The nanobody covers a patch of helices and neighbouring loops, with both nonpolar and polar side chains, on its target, a homeodomain-like domain-containing protein from Hymenobacter. Nothing here comes from a binding measurement: every structure and every outcome is a prediction.

The target sequence, which may be one domain of the protein: MVLTKSVHPDPGMEPLTREQQIEALRKNLTVADQEKICARHHIGRATYYRIIQAFDLKNKVMLDIVQLAEANKQAADQRAEQAAASLKKLL

The starting nanobody: EVQLQASGGGLVQAGGSLRLSCAASRSTITIIITGWYRQAPGKQRELVASITSGGRTNYPDSVKGRFAISRDNAENTVYLQMNSLKPEDTAVYYCNTITLFLFEFWGQGTQVTVSS

The predicted pose of the binder on its target:
């Protein structure tokens, strides 16, 4: 699979390389998440990283990883929204 | 994975209108942008409209004022309304989506032909 820079559908969005996309994904995963995925799919740490580097959602392990990262990001965004709402009540 | 079904193409006389539909399969992966692109023979694929999950739209000057993108969240479908069509708009039209972690998915093309 060749990942190339495409025409920007949103002028405010900066294009990302695959390496930058992988970094963004990894920032939403913890060591505990890695251990859970590895245990669930009976894979080792090296295979976990290899799957992420392959960056292919047809792989069911990769799909599981991305879904977990999305859930983590949504939870973090929700916590930030709740904190902002609480601050408003104090003002 | 996201599967996209583009439809609504066809033959139309200059000055006419068409509405394209891009229906996305139910997915557990979050979509943040949907776009319409076109490619005429011998030309590079170009963006003609995009819409973000928050509703922000974008158009190149070549179609601004004539094309309108919209989204129906209940139907999980994005539409492209194309008005005042010109022969220069003749192309295969594709929709695509971009997900939260920037995975990109493309639909099959639908032919639009504008006769003079």
């Amino acid at each position: 699979m060749v990942l190339t820079k495409s025409v920007h559908p949103d002028p405010g969005m900066e294009p990302l390389t695959r390496e930058q996309q992988i970094e963004a994904l990894r920032k939403n995963l913890t060591v505990a998440d890695q251990e859970k995925i590895c245990a669930r799919h009976h894979i080792g740490r090296a295979t976990y990283y290899r799957i992420i580097q392959a960056f292919d959602l047809k792989n069911k392990v990769m799909l599981d990883i991305v879904q977990l990262a999305e859930a983590n990001k949504q939870a973090a965004d929700q916590r930030a929204e709740q904190a902002a709402a609480s601050l408003k009540k104090l003002l | 994975e996201v599967q996209l079904q583009a439809s609504g193409g066809g033959l139309v006389q200059a000055g006419g209108s068409l509405r394209l539909s891009c229906a996305a399969s139910r997915s557990t992966i979050t979509i943040i942008i949907t776009g319409w692109y076109r490619q005429a023979p011998g030309k590079q694929r170009e963006l003609v409209a995009s819409i973000t999950s928050g509703g922000r739209t974008n158009y190149p000057d070549s179609v601004k004022g004539r094309f309108a993108i919209s989204r129906d969240n209940a139907e999980n479908t994005v539409y492209l309304q194309m008005n005042s069509l010109k022969p220069e708009d003749t192309a295969v039209y594709y929709c695509n989506t971009i997900t939260l972690f920037l995975f990109e998915f493309w639909g099959q093309g639908t032919q639009v032909t504008v006769s003079s």

Residues are numbered sequentially along each chain, without an antibody numbering scheme. At the start, the binder's CDR3 lies against the target helices carrying Gln21 to Asn28 and Val66 to Lys73, and reaches the target loops at Met13, Leu16, Phe55 and Leu57. CDR1 meets the target's Leu63 to Gln74 stretch, while residues from all three CDRs and the framework gather around target Pro9. Each variant is made from, and compared with, the template, meaning the best design so far.

Phe101Asn, in CDR3, is predicted to bind worse. The binder's phenylalanine sits against target Ala24, Leu25, Asn28, Ala69 and Glu70, and its backbone hydrogen-bonds to target Gln21. With asparagine, no reliable pose emerges. A small polar amide is probably a poor substitute for a ring that spans two helices.

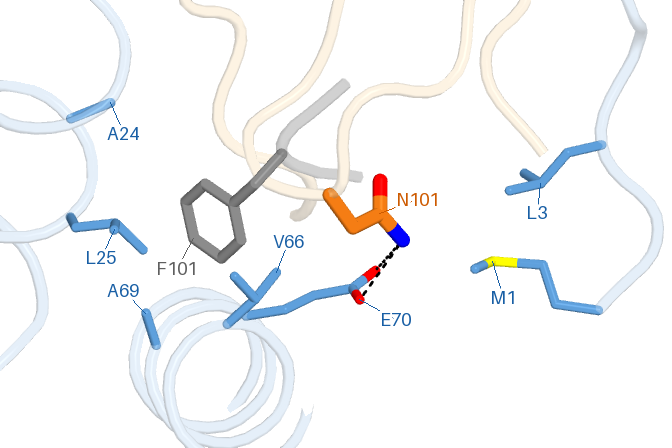
Phe101Asn near target Ala24, Leu25, Ala69 and Glu70, with the old side chain in gray, the new one in orange and target residues in blue. The close-ups each come from a single predicted structure, whose polar contacts are dashed; the description keeps to bonds found in a majority of the models.

Phe103Val, also in CDR3, is likewise predicted to bind worse. The original ring rests in a hydrophobic patch formed by target Phe55, Leu57 and Val66, and the valine variant cannot be placed with confidence. Valine keeps the nonpolar character but likely lacks the reach to fill this site.

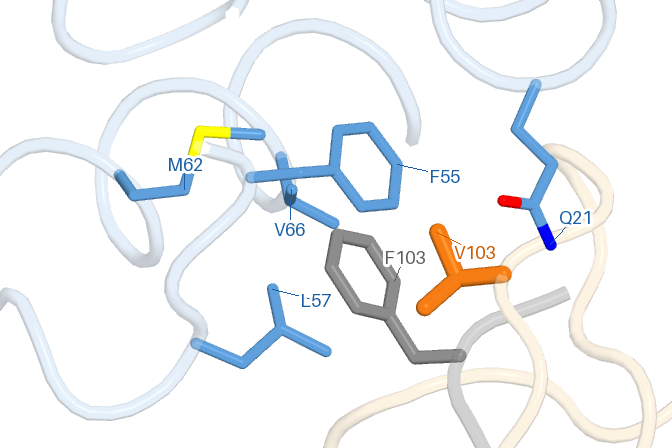
Phe103Val with target Gln21, Phe55, Leu57, Met62 and Val66.

With Ile33Pro in CDR1, the nanobody is predicted to bind worse. The isoleucine touches target Pro9 and Met13, whereas the proline variant has no dependable pose. Proline removes a backbone NH and restricts the chain's shape, which may disturb this part of the binder.

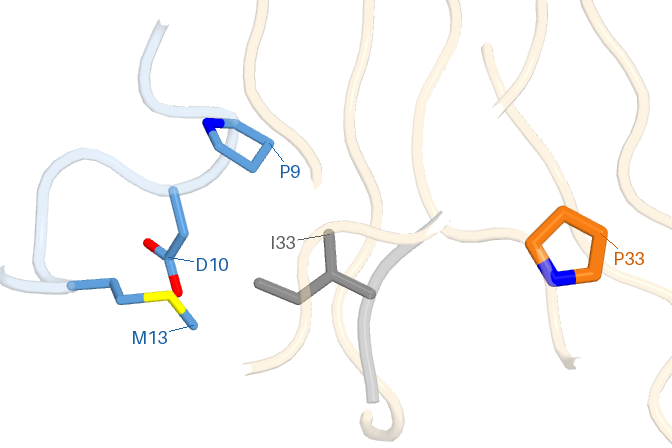
Ile33Pro, laid onto the earlier design's pose, with target Pro9, Asp10 and Met13.

Leu102Gln, in CDR3, is predicted to bind far better. Leucine lies against target Met13, Leu16 and Gln21, with a backbone hydrogen bond to Gln21. Glutamine keeps that bond, nestles against target Met13, Pro15 and Leu16, and adds hydrogen bonds to the backbone of target Glu14 and Leu16. Its amide appears to satisfy polar backbone groups in the loop that a hydrocarbon side chain can only cover. This variant becomes the template.

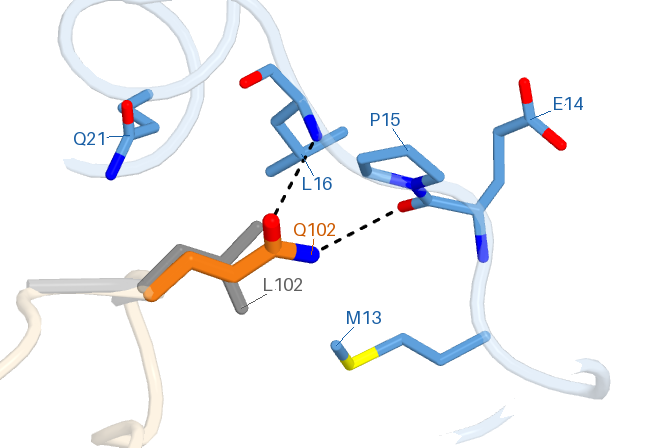
Leu102Gln with target Met13, Glu14, Pro15, Leu16 and Gln21.

Leu100Tyr, in CDR3, is predicted to bind about as well as the template. Both side chains lie along target Glu70 and Lys73, and tyrosine extends to Gln74. Elsewhere, binder Ile29 picks up target Leu57, while binder Thr30 loses its hydrogen bond to target Gln74. The gains and losses may offset each other, and leucine stays.

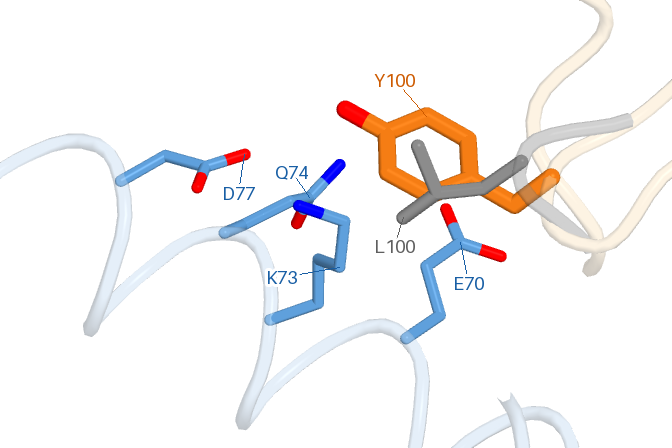
Leu100Tyr with target Glu70, Lys73, Gln74 and Asp77.

The CDR1 change Ile29Gly is predicted to bind better. In the template, isoleucine contacts target Leu63 and Glu70; glycine only grazes target Gln67. The neighbouring contacts rearrange: binder Thr30 gives up its hydrogen bonds to target Glu70 and Gln74, but binder Val2 meets target Leu63, the backbone of binder Ser27 bonds to target Gln67, and binder Thr99 bonds to target Glu70. The benefit may come from the way the surrounding residues settle against the helix. Gly29 is carried forward along with Gln102.

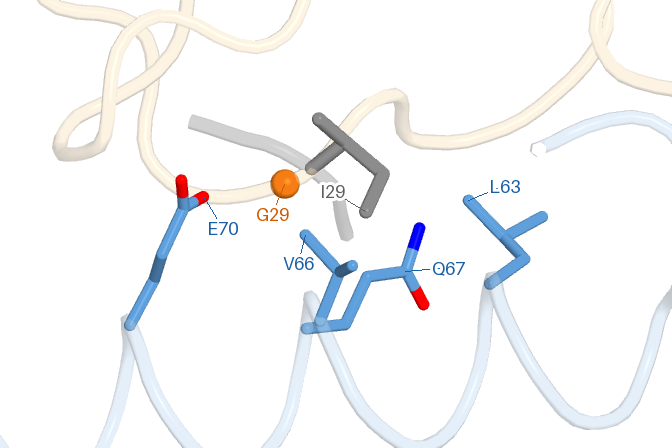
Ile29Gly with target Leu63, Val66, Gln67 and Glu70.

Phe103Leu is predicted to bind worse. In this template the ring touches target Gln21 and Leu25 as well as Phe55, Leu57 and Val66, and leucine keeps only the latter group. Binder Val2 and Thr30 also lose their contacts with target Leu63 and Gln74, and the backbone bond from binder Leu100 to target Glu70 disappears. As with valine, a smaller aliphatic side chain seems unable to fill the site.

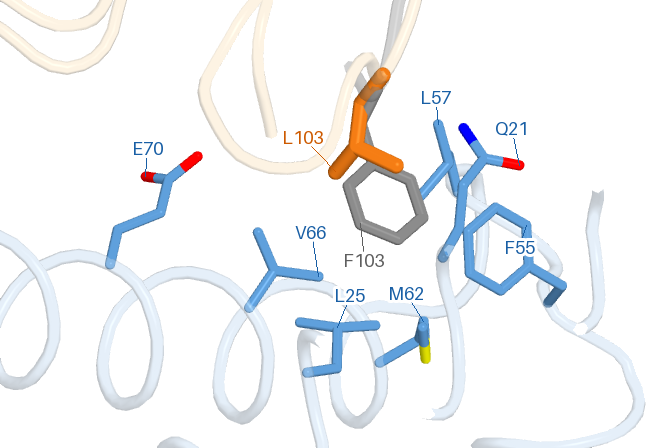
Phe103Leu with target Gln21, Leu25, Phe55, Leu57 and Val66.

A variant carrying Leu100Phe is predicted to bind worse. Phenylalanine retains leucine's backbone bond to target Glu70 and its contacts with Glu70 and Lys73, and adds Gln74. However, binder Val2 comes away from target Leu63, and binder Thr30 from target Gln74. As with tyrosine, which was neutral in an earlier template, the ring's extra reach seems to come at the expense of Thr30's contact with that glutamine.

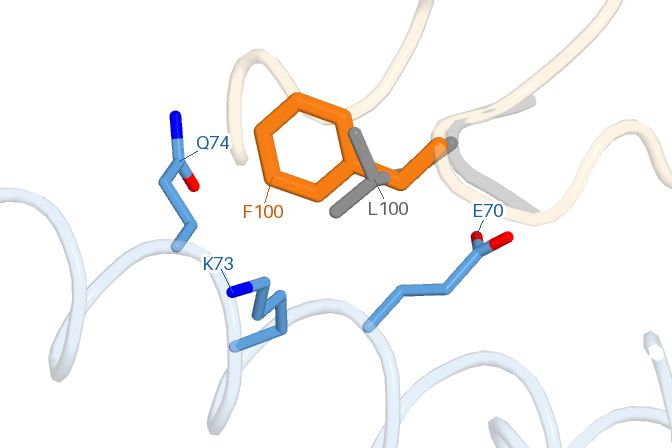
Leu100Phe with target Glu70, Lys73 and Gln74.

Gly54Asp, in CDR2, is predicted to bind better. Neither residue makes a lasting contact with the target. Elsewhere, binder Thr30 regains a backbone hydrogen bond to target Glu70, and binder Tyr37 loses its hydrogen bond and packing with target Val7. These shifts do not clearly explain the gain, which could be an indirect effect of loop shape or charge. Asp54 joins Gly29 and Gln102 in the template.

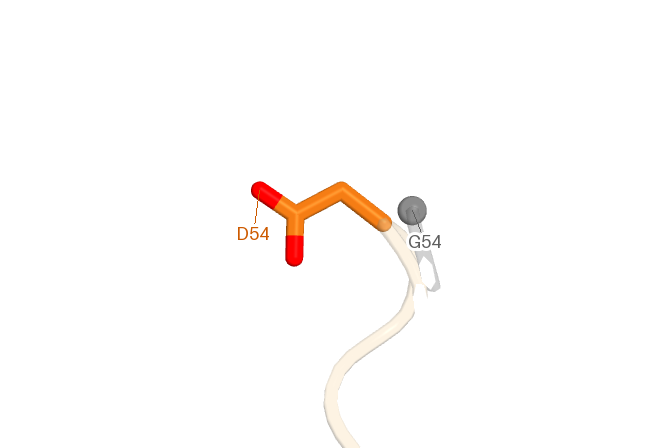
Gly54Asp, with no target residue close enough to be drawn.

With Glu104Ser in CDR3, the design is predicted to bind far worse. The glutamate only brushes target Leu57, and serine makes similarly faint contact with target Met1 and Leu57. Binder Leu100 loses its backbone bond to target Glu70, but the contacts hardly account for so large a drop. The glutamate may support the shape of CDR3 or supply a useful charge.

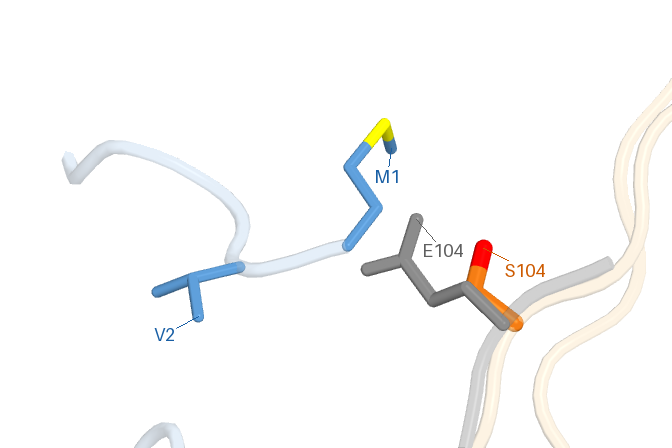
Glu104Ser with target Met1 and Val2.

Phe101Met is predicted to bind far worse. Methionine keeps the template's backbone bonds to target Gln21 and Glu70 and most of the ring's neighbours, but loses target Lys73, and the pose shifts. Binder Val2, Leu100 and Phe103 lose their packing against target Leu63, Glu70 and Gln21, respectively. Together with the asparagine result, this suggests that the site needs the broad, rigid ring and that a flexible nonpolar chain is not enough.

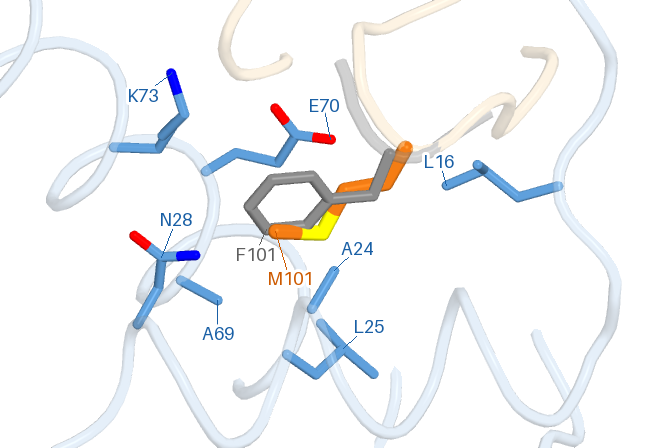
Phe101Met with target Ala24, Leu25, Asn28, Ala69, Glu70 and Lys73.

Ile98Tyr, near the base of CDR3, is predicted to bind worse. Both side chains rest on target Pro9, so the contacts leave the result unexplained. Tyrosine may simply be too bulky for a spot that several binder residues already surround.

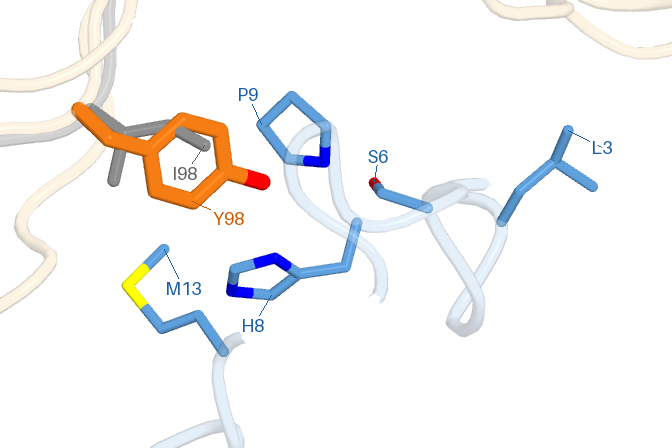
Ile98Tyr with target Ser6, His8, Pro9 and Met13.

In CDR1, Thr30Asp gives a design predicted to bind worse. Aspartate still touches target Gln74 but lacks threonine's backbone bond to target Glu70. Binder Thr52 gains a contact with target Asp10, while binder Phe101 loses target Leu25. Placing a negative charge beside the target's Glu70 is a plausible cause.

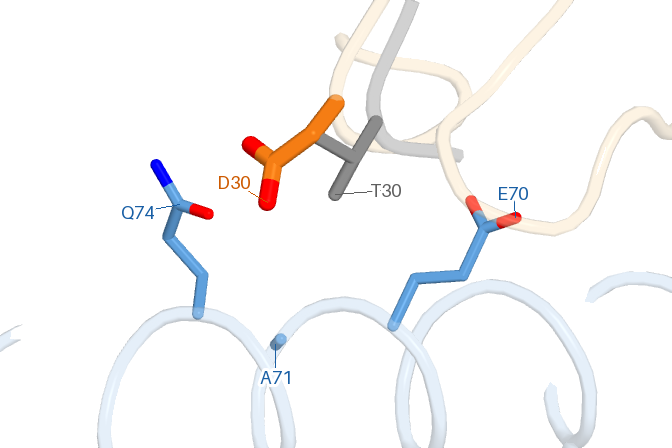
Thr30Asp with target Glu70, Ala71 and Gln74.

Glu104Val is predicted to bind far worse. The glutamate's faint contact with target Leu57 gives way to no persistent contact at all. Binder Thr30 gains a hydrogen bond to target Gln74 and binder Ile32 meets target Met13, but binder Phe101 loses its backbone bond to target Glu70 and binder Phe103 leaves target Gln21. Serine and valine both cost CDR3 a backbone bond to Glu70, which hints that the glutamate helps position the loop.

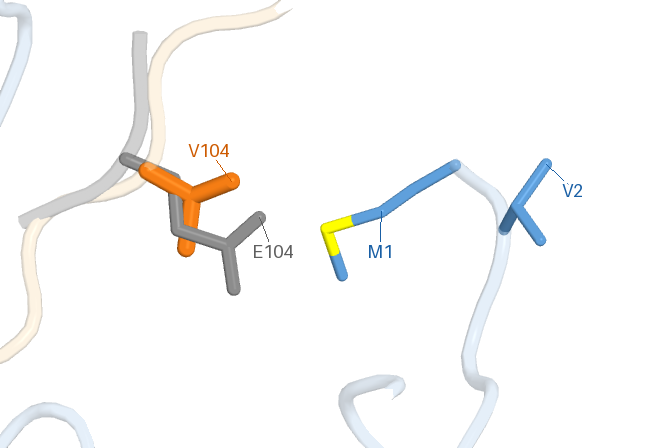
Glu104Val with target Met1 and Val2.

Gly29Leu is predicted to bind about the same as the template. Where glycine skims target Gln67 and Glu70, leucine presses against both and against Leu63 and Val66, and the pose moves. Binder Thr30 gains hydrogen bonds to target Glu70 and Gln74, and binder Tyr37 to the backbone of target Val7. In exchange, binder Val2 leaves target Leu63, and binder Thr99 and Leu100 lose their bonds to target Glu70. The two arrangements appear comparable, so the earlier gain from glycine is not simply a preference for small size. Glycine stays.

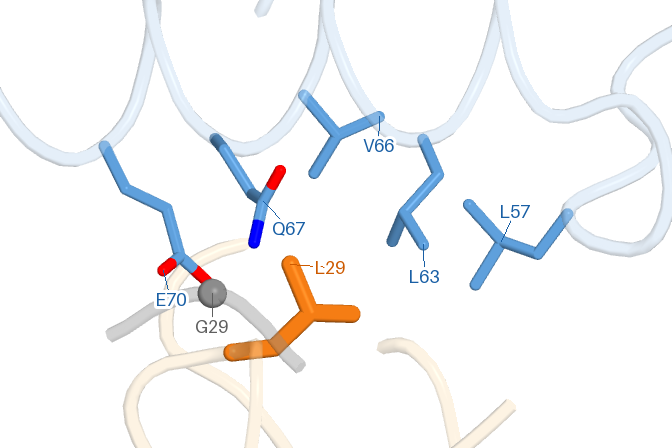
Gly29Leu with target Leu57, Leu63, Val66, Gln67 and Glu70.

The Leu100Arg variant is predicted to bind far worse. Arginine still lies along target Glu70 and Lys73 and forms salt bridges with target Glu70 and Asp77, but leucine's backbone bond to Glu70 is gone. Salt bridges on an exposed helix often contribute little, and here they may not repay the lost bond or the cost of holding a long, charged side chain beside the target's Lys73.

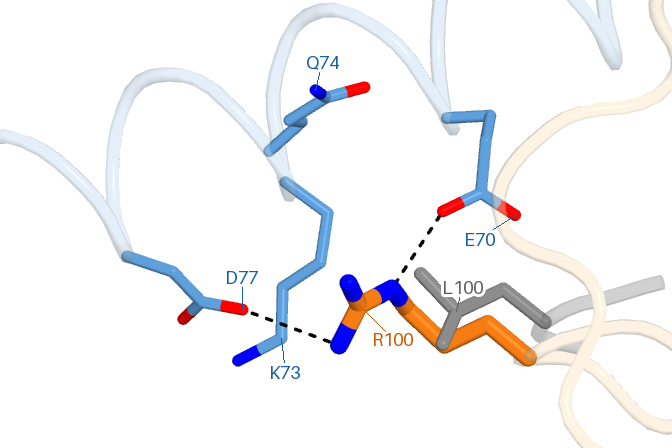
Leu100Arg with target Glu70, Lys73, Gln74 and Asp77.

Ser27Thr, in CDR1, leaves predicted binding essentially unchanged. Serine hydrogen-bonds to target Gln67, whereas threonine makes only glancing contact with it, and binder Thr52 gains a contact with target Asp10. This bond at the edge of the interface seems dispensable. The template keeps serine.

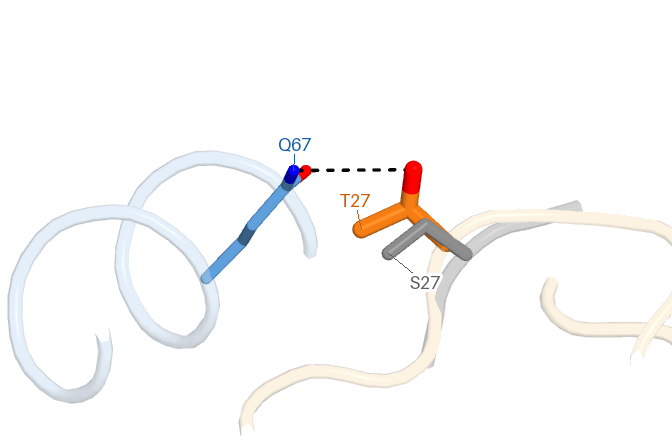
Ser27Thr with target Gln67.

Ile33Val is also predicted to bind about as well as the template. Isoleucine touches target Pro9, Asp10 and Met13, and the shorter valine touches only Pro9. A branched nonpolar side chain on Pro9 appears sufficient, which fits the idea that proline's earlier cost came from the backbone. Isoleucine is retained.

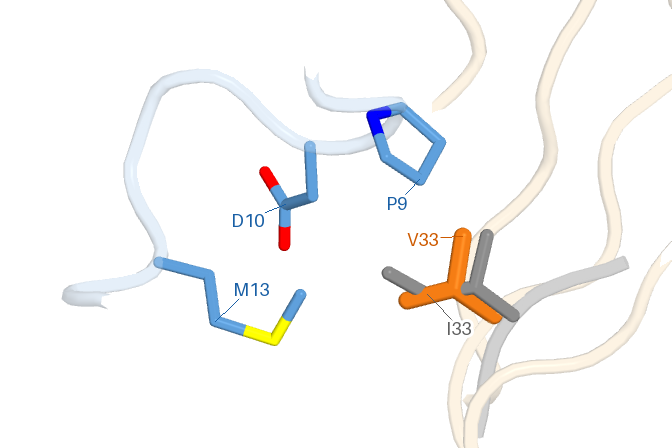
Ile33Val with target Pro9, Asp10 and Met13.

With Gln102Ile, the nanobody is predicted to bind far worse. The template's glutamine lies against target Met13, Pro15 and Leu16 and bonds to the backbone of target Glu14 and Leu16, while the isoleucine variant yields no trustworthy pose. Like the original leucine, isoleucine has no side-chain group that can make those bonds, which supports the inference that the amide is what suits this site.

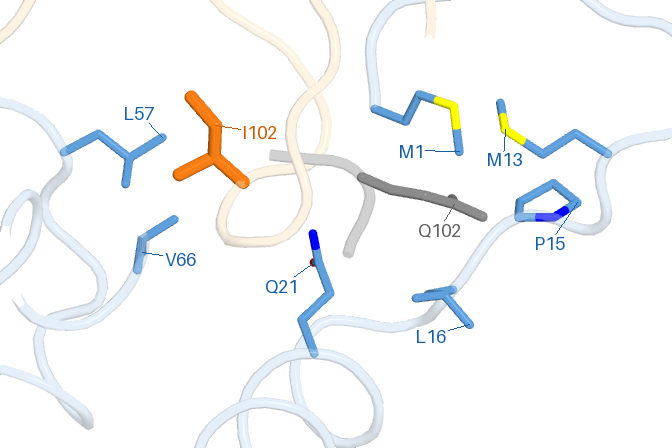
Gln102Ile, laid onto the earlier design's pose, with target Met13, Pro15, Leu16 and Gln21.

The best design overall is Ile29Gly + Gly54Asp + Leu102Gln. It is predicted to bind far better than the starting nanobody, and its interface is modelled with confidence.

Its sequence: EVQLQASGGGLVQAGGSLRLSCAASRSTGTIIITGWYRQAPGKQRELVASITSDGRTNYPDSVKGRFAISRDNAENTVYLQMNSLKPEDTAVYYCNTITLFQFEFWGQGTQVTVSS

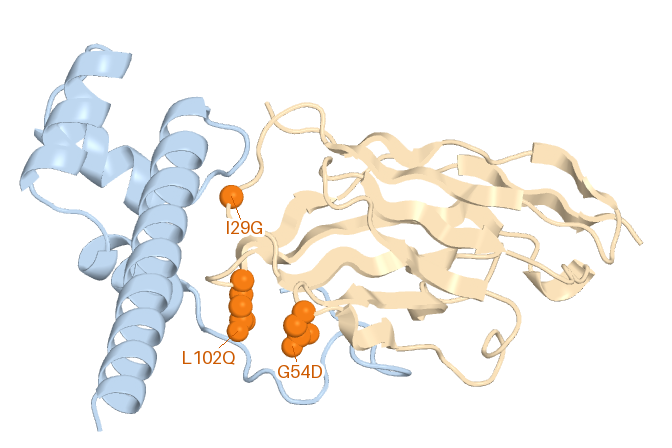
The whole final complex, with the target in pale blue, the binder in pale orange and the side chains that differ from the start as orange spheres.

The predictions favor an interface carried by binder positions 101 to 103 in CDR3. Position 101 does best with phenylalanine between the target helices, against Ala24, Leu25, Ala69 and Glu70. Position 102 favors glutamine, whose amide can bond to the backbone of target Glu14 and Leu16. Position 103 favors another phenylalanine, filling the patch at target Phe55, Leu57 and Val66. Smaller or more flexible replacements for the rings, and aliphatic side chains at 102, are predicted to weaken binding.

Around this core, the models favor binder Leu100 and Thr30, both with backbone bonds to target Glu70, and compact, branched nonpolar side chains at binder positions 33 and 98 against target Pro9. They also favor binder Glu104 and Asp54, although these make little or no contact with the target. There is latitude for serine or threonine at 27, glycine or leucine at 29, and isoleucine or valine at 33. The predictions argue against aspartate at 30, proline at 33, tyrosine at 98, arginine or phenylalanine at 100, and serine or valine at 104.